The target is a RiboL-PSP-HEPN domain-containing protein from Cellvibrionaceae.

Target sequence: MLSKIDDIDLQIVTLQKHCEELENFPSDETVVAIKNLYLCAIQEAERIKESPQDIYTIAISVRNLFEIYMISLYLKKSDEIINQWYGQLLKDVLDIQEGLISLFSKHGIHNSNLELAREQTINSGLRNGVEQSKPFNIKGIAKQLGWEEDYDAIYKLCSKIVHPSSVKVNLPNAFEKNDEYIGSLVHVAIHYMHLIVDGTKHKSV

Starting minibinder sequence: MTKKLLRDRKKALWYAALVMVGILLQINGASDEDLDEFIDEMKKALEEPEVDEEKHKEIIERHVKKILG

Predicted starting complex, target first:
Amino acid sequence: MLSKIDDIDLQIVTLQKHCEELENFPSDETVVAIKNLYLCAIQEAERIKESPQDIYTIAISVRNLFEIYMISLYLKKSDEIINQWYGQLLKDVLDIQEGLISLFSKHGIHNSNLELAREQTINSGLRNGVEQSKPFNIKGIAKQLGWEEDYDAIYKLCSKIVHPSSVKVNLPNAFEKNDEYIGSLVHVAIHYMHLIVDGTKHKSV
Amino acid sequence: MTKKLLRDRKKALWYAALVMVGILLQINGASDEDLDEFIDEMKKALEEPEVDEEKHKEIIERHVKKILG
């Protein structure tokens, strides 16, 4: 465990350095997105360090690091994919706004500031040429990029651990051999940290 | 480099296999001693610098057969 923590620390420091370098390119949409993914990866690595004996936390971070890696590779493929990524941001903001408006309306409350905020969000999308987009399908991306085997094994396993899946709820002892399974999953997390550091580096930096 | 990354990817898959097989053995009634033996053999094999997939397969098949018939 101590040598694994040292490796995680090294990856965190490396990603922090990359983030500092990427701050020199604030108008490049791809660079900004990659920097934000690095910051998310750092958060996941720090979560592992804070709860190294909690299989839930480790499995969440492994799953999230896999997604971060998949998205980081996918965003580099084209400008259209970057636009889809920011289209998801637009959709997410609108979904939250529309959910609040709907909740208030059901209780007879109409808030003109929320309606204005929604209109401003729509107009921002139009000004930037960004259309609302569905969330990325991580399975589909993994298949397209040649990582389907990793999705089928690692991502699915972690999903059964983090959700109240039928197998976990009905056979909980099988998932609670903590030290042995935790150590193995930490190795997987470190692997994705290494891939993120090596494979998502922005070439202009 | 590409060769090292492919080796490391294979290791990650076999670490995940360790967890998946461990869960399945336990579900099928493996004792704590039987489970520990499997885990220790897999961990020892995974600590080697190179990936020997035939070794990992042999370990899994032998322990699955021991518990499941």

All structures here, and the effect of each substitution on binding, are computed rather than measured.

The first candidate is I23L. The binder's I23 rests against target residues A174, F175 and Y181, and its backbone hydrogen-bonds to Y181. With I23L, the binder is predicted to grip the target about the same. Leucine keeps those neighbors, and the binder's Q26 takes over the bond to Y181. Either hydrophobic shape seems to fit, and the starting design remains the current lead.

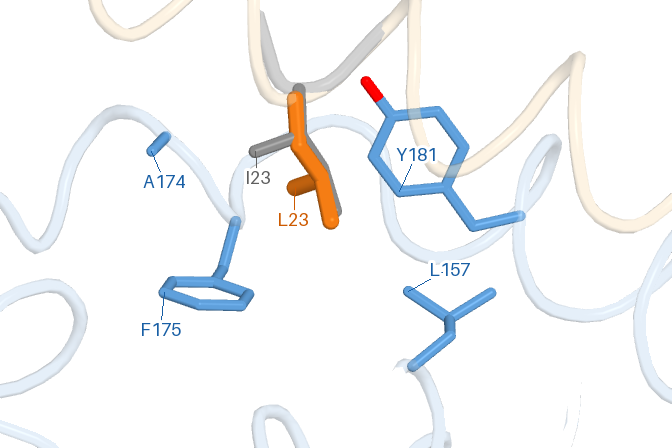
I23L beside target L157, A174, F175 and Y181, with the old side chain gray, the new one orange and target residues blue. In every panel, a dashed line is a polar contact in that particular model; the text goes by what most predictions agree on, which may be fewer bonds.

A16R replaces an alanine that only grazes the target's I154, L157 and V188. This variant's affinity is estimated to be far lower than the current lead's. No reliable bound structure emerges, but a long, charged side chain probably suits this hydrophobic patch poorly.

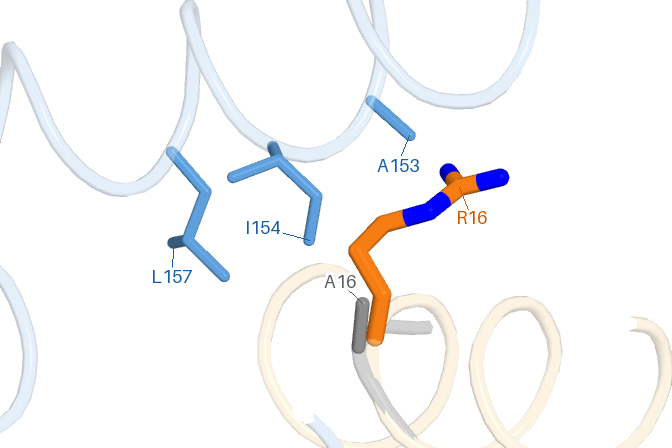
A16R beside target A153, I154 and L157.

R9V replaces an arginine that forms a salt bridge with target D150, hydrogen-bonds to the backbone of G146 and lies against W147. The change sharply decreases predicted affinity. The binder's placement becomes uncertain, plausibly because valine has neither the reach nor the polar groups for those bonds.

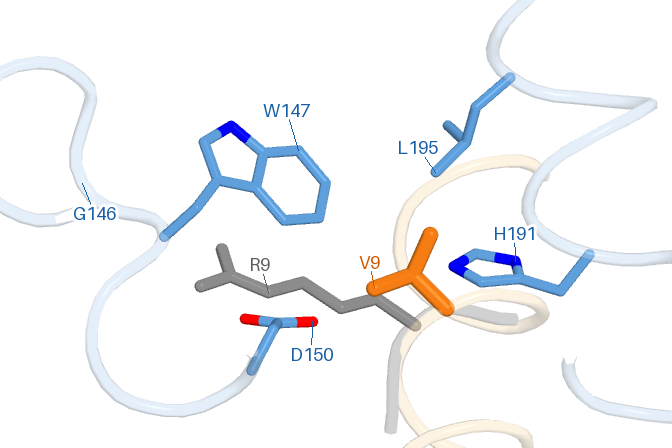
R9V laid onto the earlier pose, with target G146, W147 and D150.

L18G removes a side chain that just brushes the target's S184. With L18G, the modelled hold on the target loosens greatly, and no dependable pose remains. So slight a contact does not explain this; glycine may instead destabilize the first helix, which carries most of the interface.

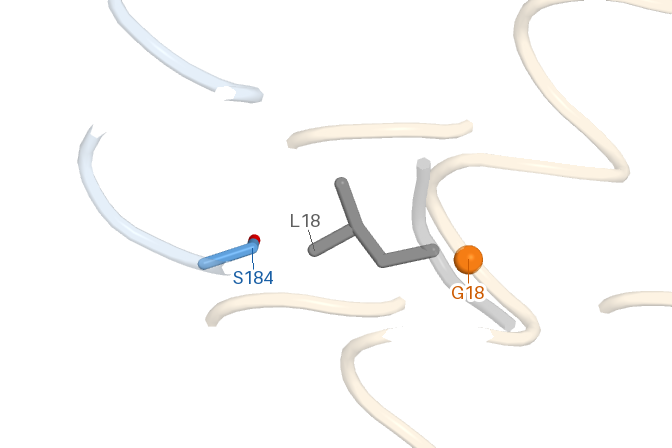
L18G beside target S184.

R9H returns to the arginine that engages target G146, W147 and D150. The predicted outcome against the current lead is a loss. Histidine touches W147, D150 and H191 and hydrogen-bonds to D150, but the salt bridge and the bond to G146 are gone. A shorter, mostly neutral side chain appears to do only part of arginine's job.

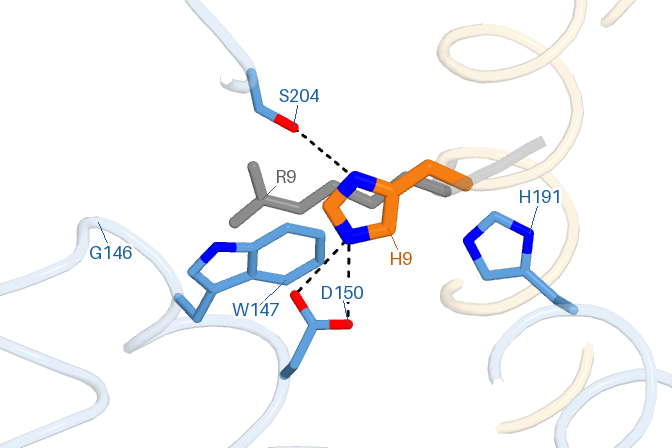
R9H beside target G146, W147, D150 and H191.

D8E/R9S changes an aspartate in faint contact with target H191, along with the arginine paired with D150. When introduced together, these substitutions severely impair predicted binding and leave the pose unresolved. Losing arginine could be enough, so the effect of D8E is unknown.

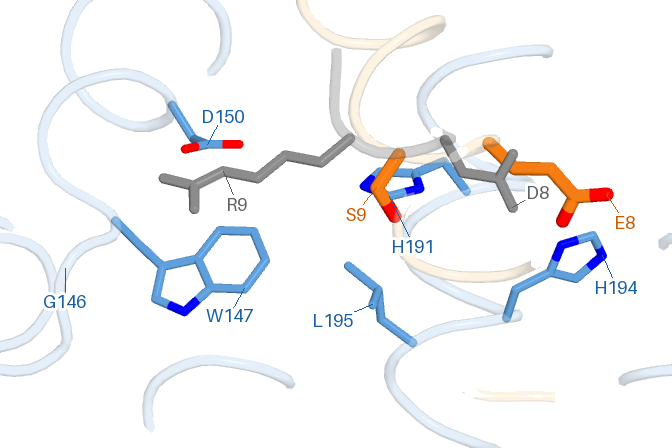
D8E/R9S laid onto the earlier pose, with target W147, D150, H191 and H194.

R9I puts a branched hydrocarbon where arginine meets the target's G146, W147 and D150. With R9I, the binder is expected to grip the target far less well. There is no trustworthy complex to inspect, but isoleucine cannot pair with the D150 carboxylate.

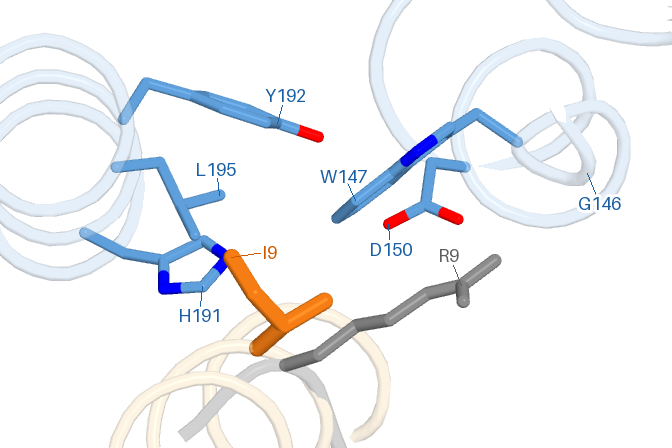
R9I laid onto the earlier pose, with target G146, W147 and D150.

R9Y offers an aromatic ring and a hydroxyl in place of arginine's contacts with target G146, W147 and D150. Its affinity is estimated to be far below the current lead's. The binder finds no convincing position, suggesting that bulk and a hydrogen-bond donor cannot replace a flexible, positive side chain.

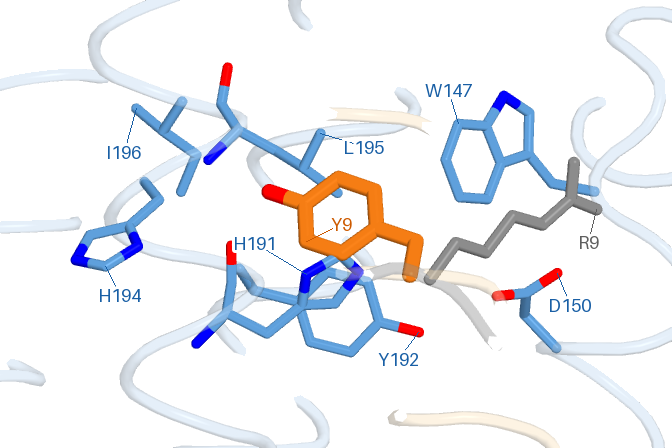
R9Y laid onto the earlier pose, with target W147, D150, H191 and L195.

R9G/L35K removes the same arginine and replaces a second-helix leucine that leans on the target's K177. The pair greatly decreases predicted affinity, with no credible pose. Glycine gives up the D150 salt bridge, and lysine may repel K177, but their effects cannot be separated.

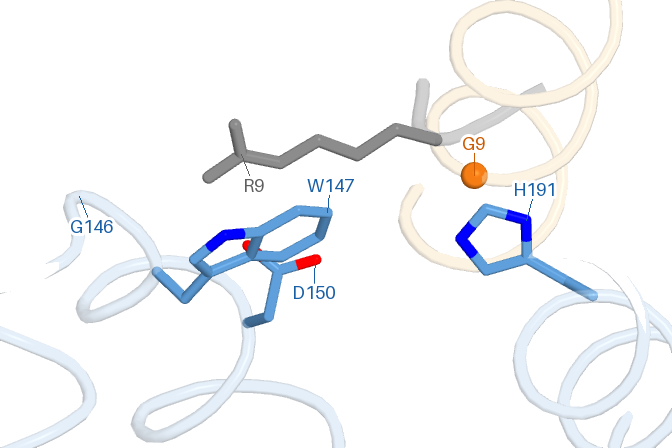
R9G, from R9G/L35K, laid onto the earlier pose, with target G146, W147 and D150.

A12E/G22V enlarges two small residues: A12 sits against target H191, and the G22 backbone hydrogen-bonds to target Y181. With both, the computed hold loosens drastically, and the binding mode is unclear. Either larger side chain could crowd a close approach to the target. The starting design is still the current lead.

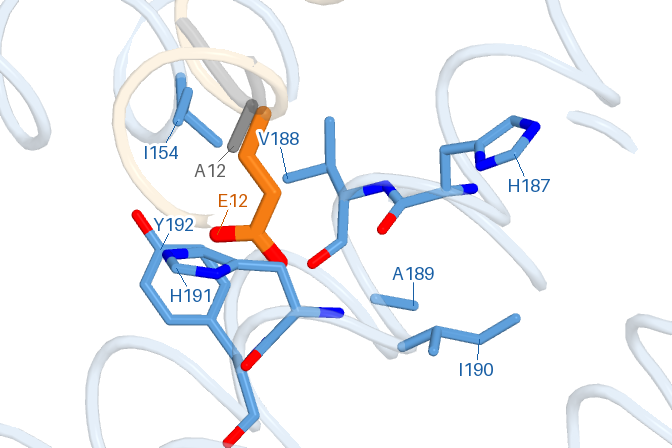
A12E, from A12E/G22V, laid onto the earlier pose, with target I154, V188, H191 and Y192.

L5Q changes a leucine near the binder's N-terminus that contacts target L195 and D198. The predicted outcome is a gain. Glutamine still touches L195 and adds a hydrogen bond to D198, so an amide probably suits this partly polar spot better. This candidate becomes the current lead.

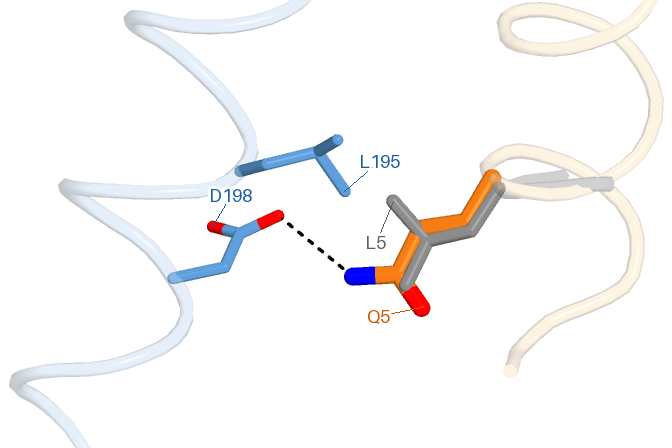
L5Q beside target L195 and D198.

D8P replaces the first-helix aspartate that grazes target H191. When introduced into the current lead, it impairs predicted binding. Proline makes equally little contact, while the binder's Q5 loses both L195 and D198 on the target. Proline lacks the backbone NH that a helix needs and may distort this end. It is not kept.

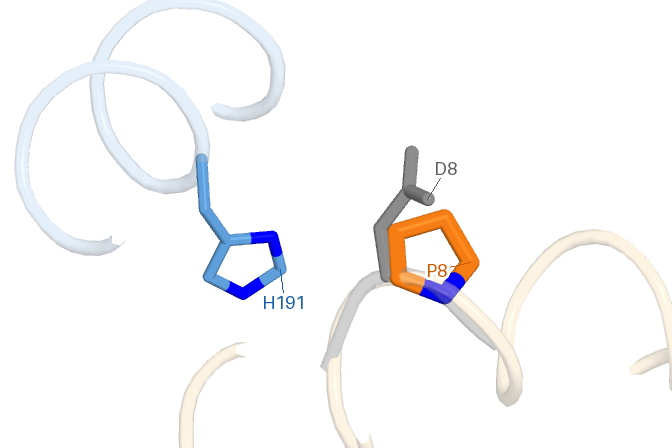
D8P beside target H191.

V19I lengthens a valine nestled against the target's L157 and Y181. With V19I, the binder is predicted to grip the target better. Isoleucine also reaches S184 and L185, apparently filling this largely hydrophobic hollow more completely. The binder's Q26 gains a hydrogen bond to target E176, although its G22 and I23 lose their backbone bonds to Y181. V19I joins L5Q in the current lead.

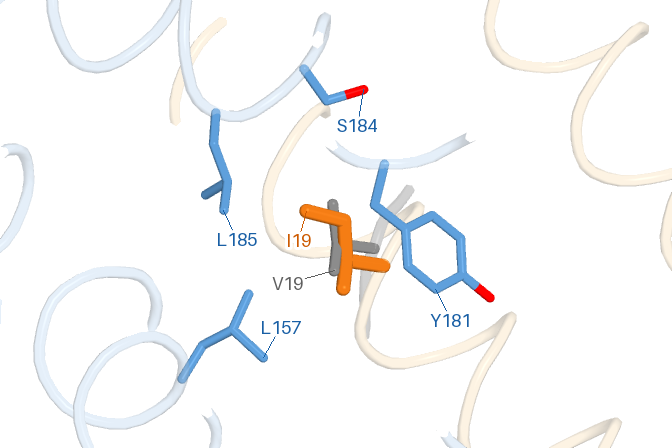
V19I beside target L157, Y181, S184 and L185.

L13R replaces a leucine lying against the target's acidic E149 and D150. This variant's affinity is estimated to be higher than the current lead's. Arginine forms salt bridges with both, a likely better match than hydrocarbon. Elsewhere, the binder's K4 pairs with target D198 as Q5 loses its bond there, and the binder's D8 gains hydrogen bonds to target H191 and H194. L13R is carried forward.

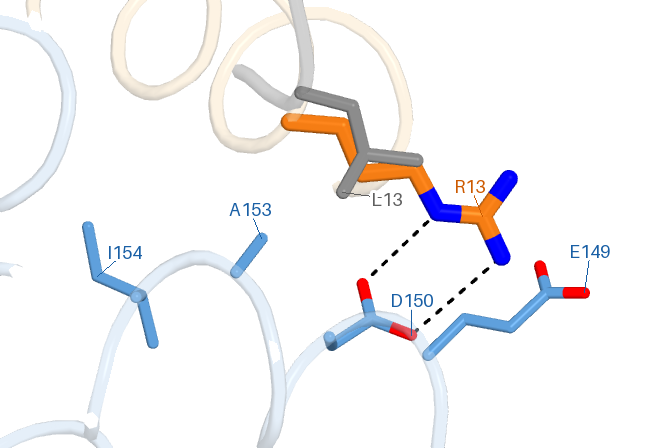
L13R beside target E149, D150, A153 and I154.

D8L replaces an aspartate that now bonds to those histidines, touches target L195 and sits near the like-charged target D198. The change decreases predicted affinity. Leucine contacts H191, H194 and L195, and the binder's Q5 regains its bond to D198, but the histidine bonds disappear. They seem worth more than relief from charge repulsion, and D8 stays.

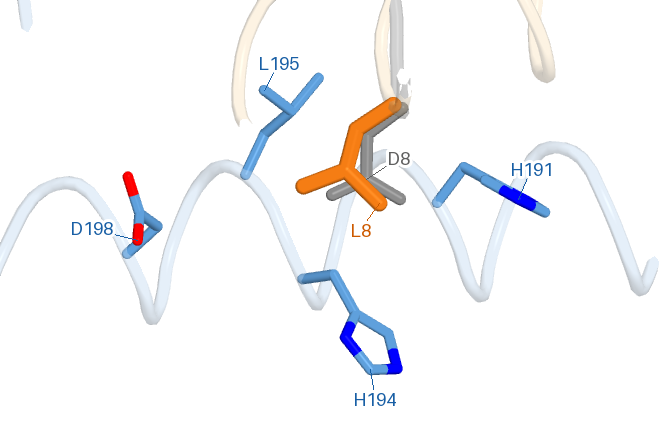
D8L beside target H191, H194, L195 and D198.

R9I is now tried in the current lead, where R9 still engages target G146, W147 and D150. The modelled hold loosens, though less drastically than in the starting design. Isoleucine rests on W147 and L195 with no polar bonds. The accumulated substitutions may keep the binder in place, but they do not make up for R9, which is retained.

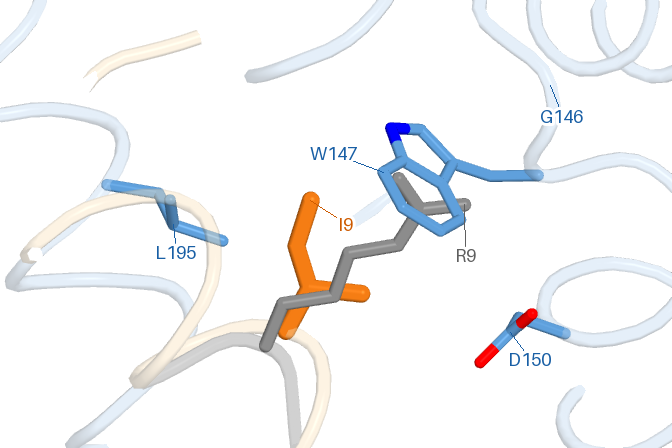
R9I beside target G146, W147, D150 and L195.

A16L/L35M changes the alanine that grazes target I154, L157 and V188, and the leucine against target K177. The predicted outcome against the current lead is a gain. L16 settles onto I154 and V188, while M35 keeps the K177 contact. Filling the hydrophobic patch where arginine fared poorly is a plausible reason, but neither substitution is tested alone. Both are kept.

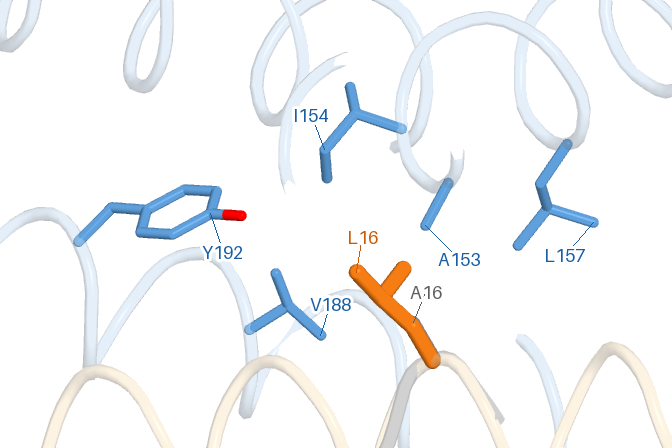
A16L, from A16L/L35M, beside target I154, L157, V188 and Y192.

The best design overall carries L5Q/L13R/A16L/V19I/L35M. It has a confidently modelled interface and is predicted to bind far better than the starting design.

Final sequence: MTKKQLRDRKKARWYLALIMVGILLQINGASDEDMDEFIDEMKKALEEPEVDEEKHKEIIERHVKKILG

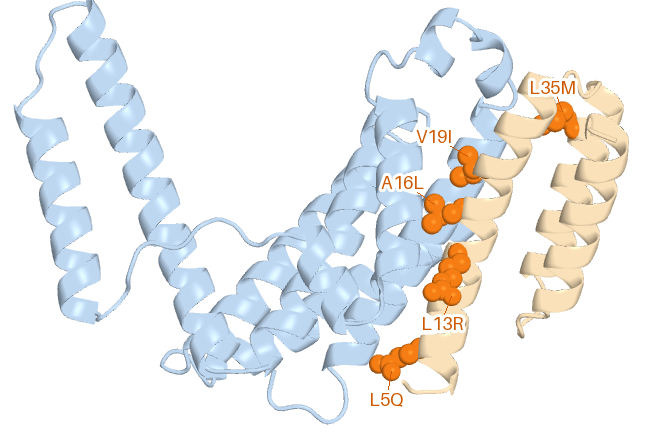
The final complex, with the target pale blue, the binder pale orange and the side chains that differ from the start as orange spheres.

The predictions favor a binder whose first helix places positive charge against the target's acidic patch and hydrophobic side chains along the surface beside it. Binder position 9 needs arginine to reach target G146, W147 and D150; every replacement tried does worse. Arginine at 13 adds another salt bridge to D150, though its E149 contact is absent from the final model. Near the N-terminus, the predictions favor glutamine at 5 and aspartate at 8, the latter bonding to target H191 and H194.

On the hydrophobic surface, isoleucine at binder position 19 suits target L157, Y181 and L185, and either isoleucine or leucine serves at 23. Leucine at 16, against target I154 and V188, is favored in combination with M35. The second helix adds salt bridges from D36 to target K177 and from K43 to target E180, whose importance is untested. The predictions argue against arginine at 16, proline or leucine at 8, glycine at 18, and the A12E/G22V pair, so small residues remain the cautious choice at 12 and 22.